The target is SixA from Thiohalophilus, a phosphohistidine phosphatase. The site addressed here is a pocket lined with arginine and histidine, bordered by acidic residues and exposed hydrophobic side chains. The binder is a nanobody.

Target sequence: MTDKQLWLLRHARADAGDKGMDDTDRPLSHDGRDQATRLGQWLAQQDLRPGLIVSSPAVRARQTTELICRALGVDLNHIRYDPGLYLASRNELLGIIEGMTLPNSSVMLVGHNPGLEELLGWLCPEPLPRTQEGQLLTTANLARIRIADNATPAEGSGQLIDLIRADELA

Starting nanobody: QLQLVESGGGLVQAGGSMRLSCAASGTIDNYLVGWHRQAPGKQRELVAKILDGLIIYDDSVKGRFTISRDNTKNTVYLQMNSLKVEDTAVYYCAAVDTILETPRYWGQGTQVTVSS

All structures and binding effects described here are computed predictions, not laboratory observations. Residues are numbered sequentially along each chain, not by an antibody scheme.

In the starting model, the binder's CDR3 places E101 in the pocket, while T98 meets target D23 and R26. From CDR2, K49 forms a salt bridge with target E92. CDR1 residue L32 rests against target L87, and framework residues R44 and L46 reach target N91 and E92. Each candidate is made from, and compared with, the highest-ranked design up to that point, called the parent.

## Candidate 1: V96H/E101Y

The CDR3 mutations V96H/E101Y have a strongly negative predicted effect. In the parent, V96 lies against target P114, while E101 forms salt bridges with target R10 and R60 and hydrogen bonds to H11 and the N113 backbone. The mutant cannot be placed reliably on the target. A bulky, neutral tyrosine is plausibly a poor substitute for a carboxylate among arginines, but the histidine may also contribute. The starting design remains the parent.

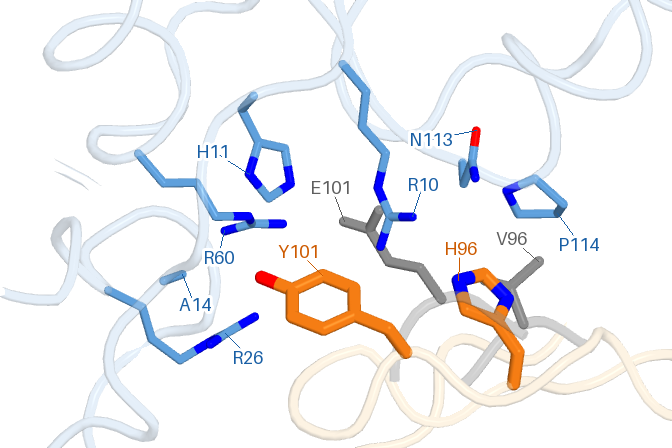
V96H/E101Y near target R10, H11, R60, N113 and P114, with old side chains in gray, new ones in orange and target residues in blue. Throughout, dashed lines are the polar contacts of just the one model drawn; only those that persist from model to model count as bonds in the text.

## Candidate 2: E101D/R104K

E101D/R104K ranks far lower and is discarded. Alongside the pocket contacts of E101, the parent uses CDR3 residue R104 to touch target S89 and P114 and pair with E118. Both mutations preserve charge, yet no dependable binding arrangement emerges. Geometry may be the reason: aspartate has a shorter reach than glutamate, and lysine lacks arginine's flat hydrogen-bonding head. Their separate effects are unknown.

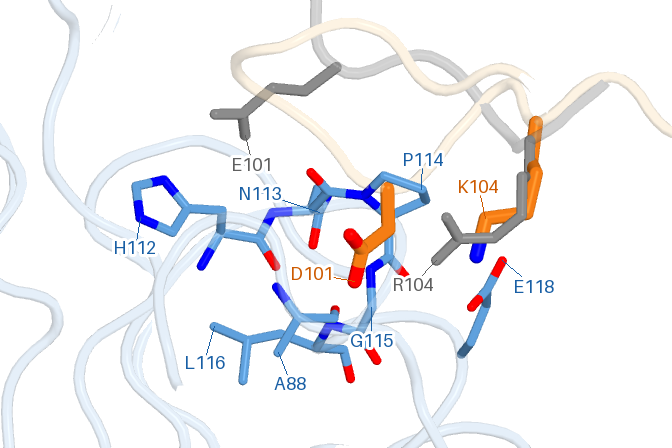
E101D/R104K laid onto the parent's pose, with target H112, N113, P114 and E118.

## Candidate 3: I56L

With I56L in CDR2, the ranking is essentially unchanged. Isoleucine only grazes target E92, and leucine does the same, so moving the branch point seems to matter little in this pose. The parent keeps I56.

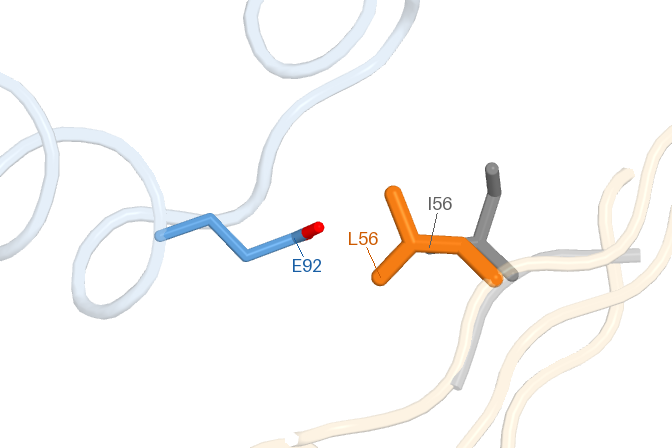
I56L beside target E92.

## Candidate 4: D52N

The predicted effect of D52N is positive, and this candidate becomes the parent. In CDR2, D52 holds a negative charge close to target D22. Asparagine is similar in size but neutral, and it makes no persistent target contact, so the gain probably comes from relieving repulsion.

Other contacts rearrange. Binder L46 takes over from R44 in hydrogen bonding to target N91 and also meets S89, while binder Q43 reaches target E155. Binder K49 loses its bond to the target Y86 backbone, and binder L51 leaves target D23.

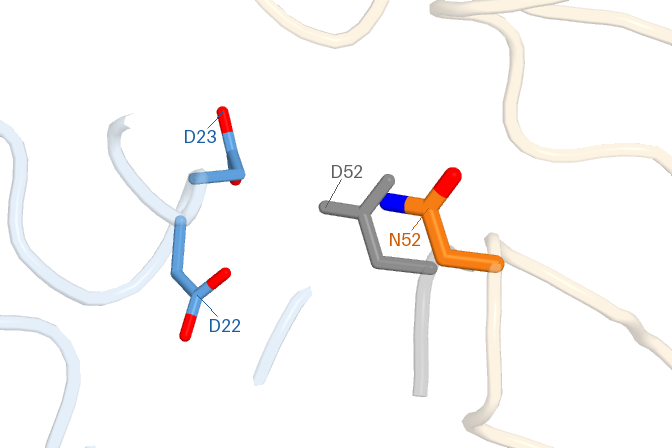
D52N beside target D22 and D23.

## Candidate 5: R104S

R104S is inferior by the score and is not kept. In this parent, the arginine lies against target P114 and forms a salt bridge with E118, whereas serine only skims P114. The framework contacts that arrived with D52N also disappear, although binder L51 and T98 gain some packing. A long side chain appears useful for spanning the gap between this end of CDR3 and the target.

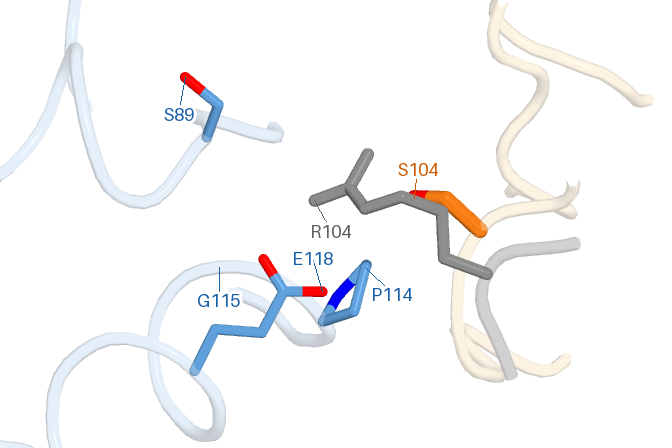
R104S with target S89, P114, G115 and E118.

## Candidate 6: L54F/I56L

The CDR2 pair L54F/I56L ranks higher, and both mutations are carried forward. Where L54 contacts target Y86, F54 covers both Y86 and P83. The binder shifts its pose, and L56 also settles against P83. Binder L32 gains contact with target Y86, binder K49 bonds to the target G84 backbone, and the framework's bond to target N91 returns to R44.

An aromatic ring offers a broad face that suits tyrosine and proline rings. Since I56L alone was neutral earlier, phenylalanine is the likelier driver, though leucine may help in the new pose.

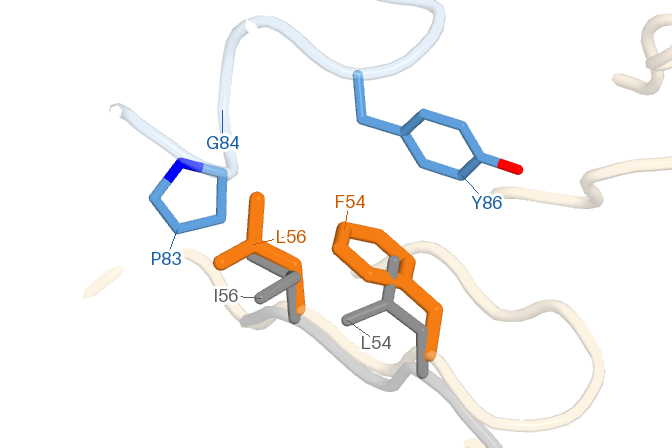
L54F/I56L with target P83, G84 and Y86, the old binder laid onto the new pose.

## Candidate 7: T98S/T102S

T98S/T102S is superior by the score and becomes the parent. Each mutation removes a methyl group from CDR3. S98 gives up contact with target L87 but retains the hydrogen bond to D23 and its own backbone bond to R26. Position 102 stays at the fringe of target P114.

In CDR2, N52 now rests against target D22 and bonds to the D23 backbone, while binder L51 loses target Y86. The slimmer loop may let CDR2 seat differently, but neither serine can be credited alone.

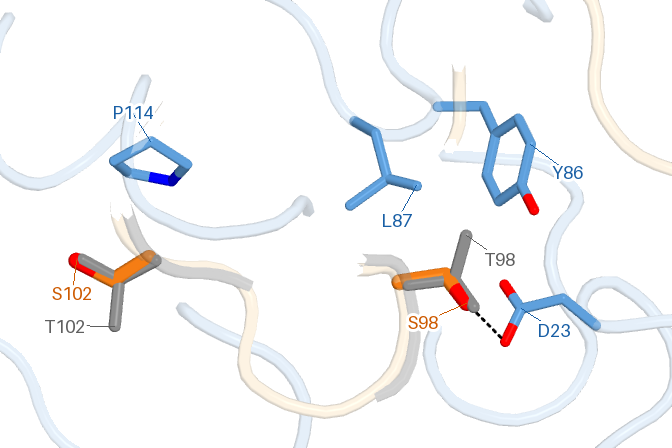
T98S/T102S with target D23, Y86, L87 and P114.

## Candidate 8: N52R/F54V

For N52R/F54V, the predicted effect is strongly negative, so the parent stands. Arginine might seem a natural partner for target D22, but it only brushes G20, M21 and D22, without asparagine's bond to the D23 backbone. Valine loses the contacts that F54 makes in this parent with target T24, P83 and Y86. Either loss could account for the drop.

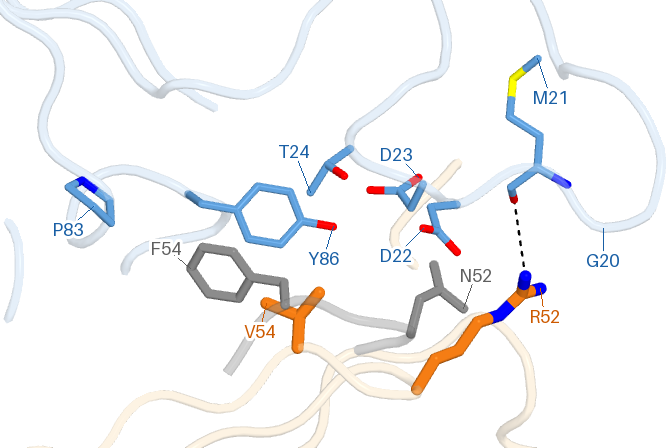
N52R/F54V with target G20 through T24, P83 and Y86.

## Candidate 9: N52K/L56I

N52K/L56I ranks lower and is set aside. Isoleucine maintains the contact with target P83, but lysine trades the backbone hydrogen bond of N52 for a glancing approach to target M21 and D22. That points toward position 52, without isolating it. Neither basic residue tried there forms a salt bridge, so a nearby acid does not guarantee that a positive charge finds a partner.

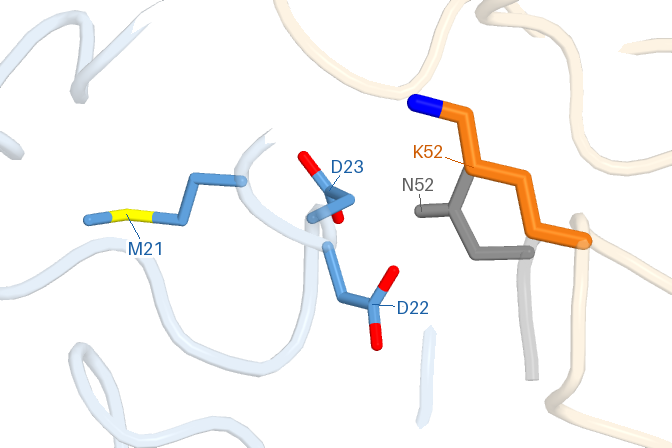
N52K beside target M21, D22 and D23.

## Candidate 10: F54I/L56W

By the score, F54I/L56W is far inferior, and neither mutation is retained. I54 makes only marginal contact with target T24 and Y86, and W56 lies against target E92, leaving P83 without either partner. Binder L32 also loses target Y86, and binder K49 its bond to target G84. The pair seems to undo much of the arrangement established in candidate 6.

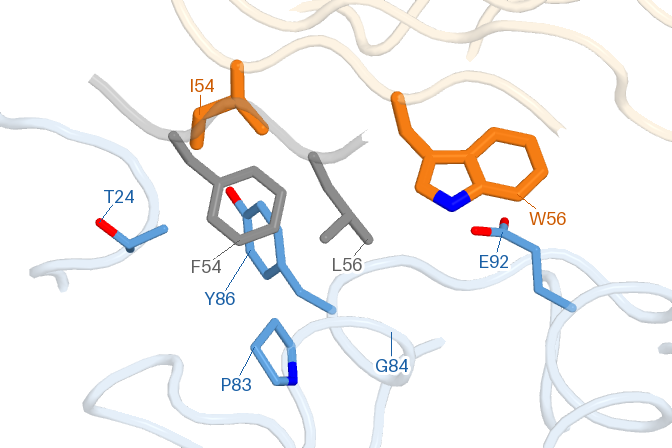
F54I/L56W with target T24, P83, G84, Y86 and E92.

## Candidate 11: F54P/S102T

F54P/S102T ranks much lower, leaving the parent in place. Proline keeps contact with target T24 but not with P83 or Y86. Nearby, binder N52 releases target D22 and D23, and binder K49 releases G84. Proline lacks an amide hydrogen and restricts the backbone, so it may disturb CDR2 as well as remove the aromatic surface. T102, like serine, hardly reaches target P114, making it the less likely cause.

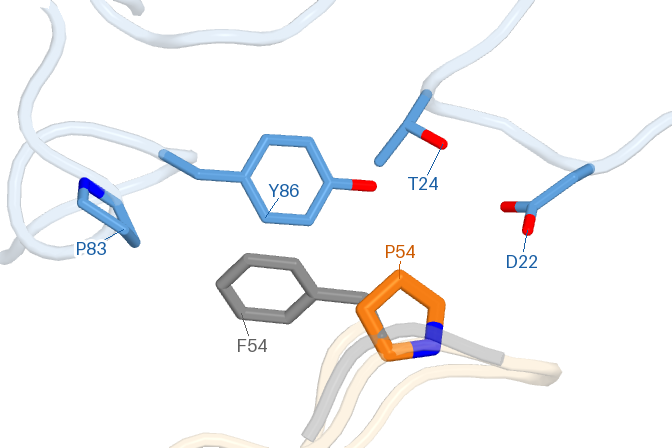
F54P with target D22, T24, P83 and Y86.

## Candidate 12: K49W/F54V

K49W/F54V has a large negative predicted effect and is dropped. The amino group of K49 pairs with target E92 and donates hydrogen bonds to the G84 and Y86 backbones. Tryptophan replaces this polar network with simple contact against Y86. V54 again finds no lasting partner, and binder N52 and L56 lose their contacts too. Because F54V also appears in another steep decline, the cost of K49W itself remains uncertain.

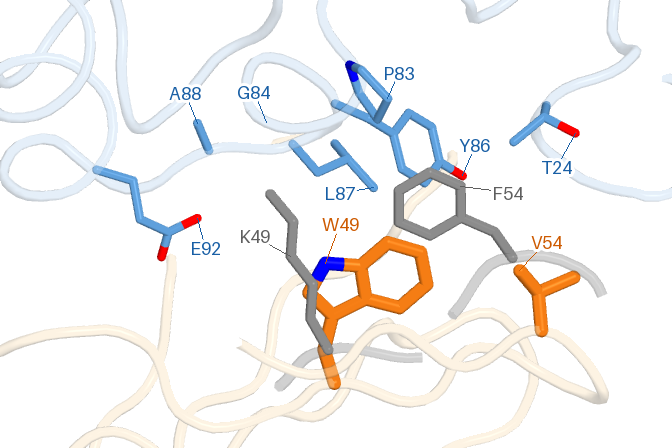
K49W/F54V with target T24, P83, G84, Y86 and E92.

## Candidate 13: F54M/S98H

Combining F54M with S98H gives a far lower rank, and the parent is retained. Methionine is hydrophobic but flexible and ringless, and it only grazes target Y86. H98 still hydrogen bonds to target D23, but its backbone no longer bonds to R26. Binder L32, K49 and N52 also shed contacts. A restored salt bridge between binder R104 and target E118 is evidently not enough to compensate.

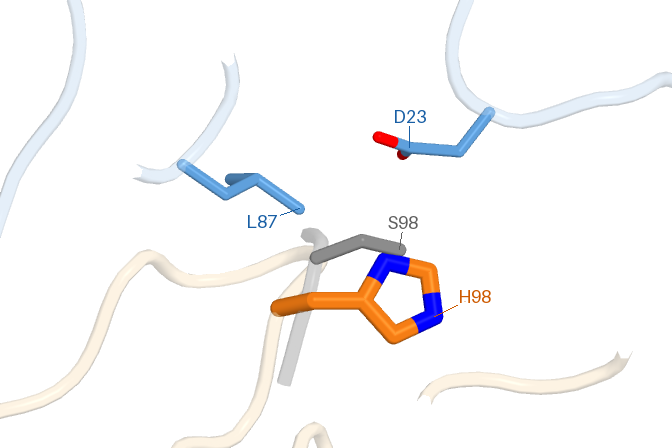
S98H beside target D23 and L87.

## Candidate 14: L100F/S102G

The predicted effect of L100F/S102G is about neutral, so the parent does not change. Before and after mutation, these CDR3 positions sit at the edge of contact, 100 with target R10 and 102 with target P114. Although they flank binder E101, their side chains appear to contribute little, which would explain why enlarging one and removing the other is tolerated.

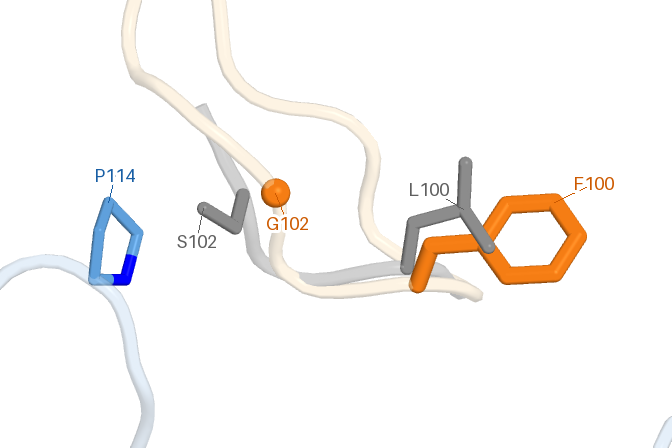
L100F/S102G with target P114.

## Candidate 15: F54I/S98V

F54I/S98V is inferior by the score and is not adopted. I54 again loses target P83 and only skims T24 and Y86. V98 keeps its backbone bond to target R26 and adds contact with L87, but has no hydroxyl for bonding to D23. The decline is smaller than with F54I/L56W, perhaps because L56 remains or because new contacts, such as binder I99 with target R26, offset part of the loss.

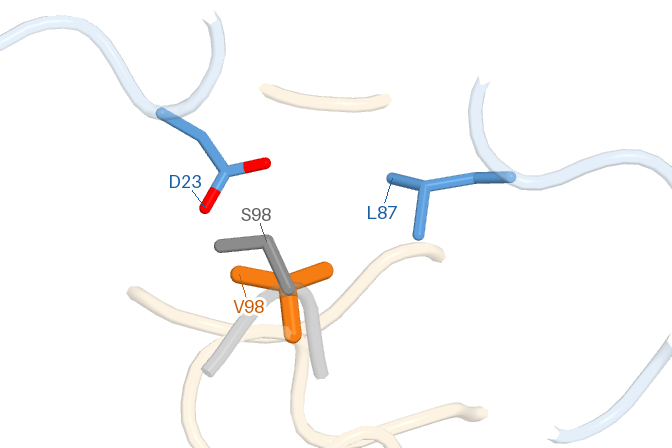
S98V beside target D23 and L87.

## The resulting design and what the target favors

The best design overall is candidate 7, which carries D52N/L54F/I56L/T98S/T102S. It ranks far higher than the starting nanobody, and its interface is predicted with confidence.

Final nanobody: QLQLVESGGGLVQAGGSMRLSCAASGTIDNYLVGWHRQAPGKQRELVAKILNGFILYDDSVKGRFTISRDNTKNTVYLQMNSLKVEDTAVYYCAAVDSILESPRYWGQGTQVTVSS

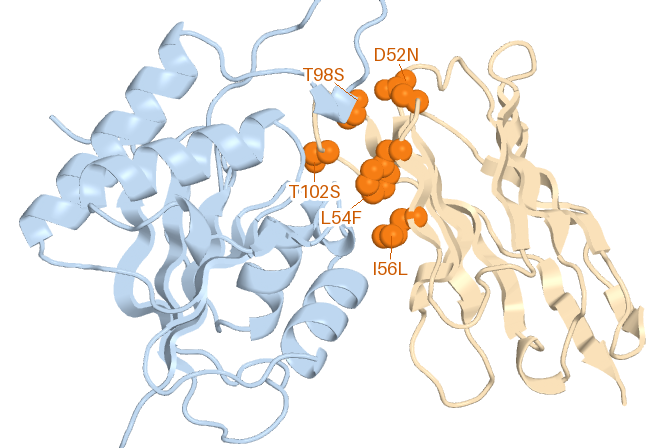
The final complex, with the target in pale blue, the binder in pale orange and side chains that differ from the start as orange spheres.

The predictions favor keeping the binder's charged anchors. Glutamate at 101 reaches target R10, R60, H11 and H112, and lysine at 49 links target E92 with the G84 and Y86 backbones, although both were changed only alongside other mutations. Arginine is preferred over serine at 104, where it ends up contacting target S89 and the backbones of L87 and A88.

Around these anchors, the favored binder covers target T24, P83 and Y86 with phenylalanine at 54, supported by leucine at 56. Binder L32 and V96 add hydrophobic contact around target L87. Facing the acidic D22 and D23 of the target, compact, neutral, polar residues fare best: asparagine at 52 and serine at 98. Binder positions 100 and 102 appear more permissive.

The predictions argue against either charge at 52 and against giving up the aromatic ring at 54, as every candidate that replaces F54 ranks lower, though always with a second mutation present. They also caution against swapping anchors on charge alone, since this site seems to depend on side-chain reach and shape as well.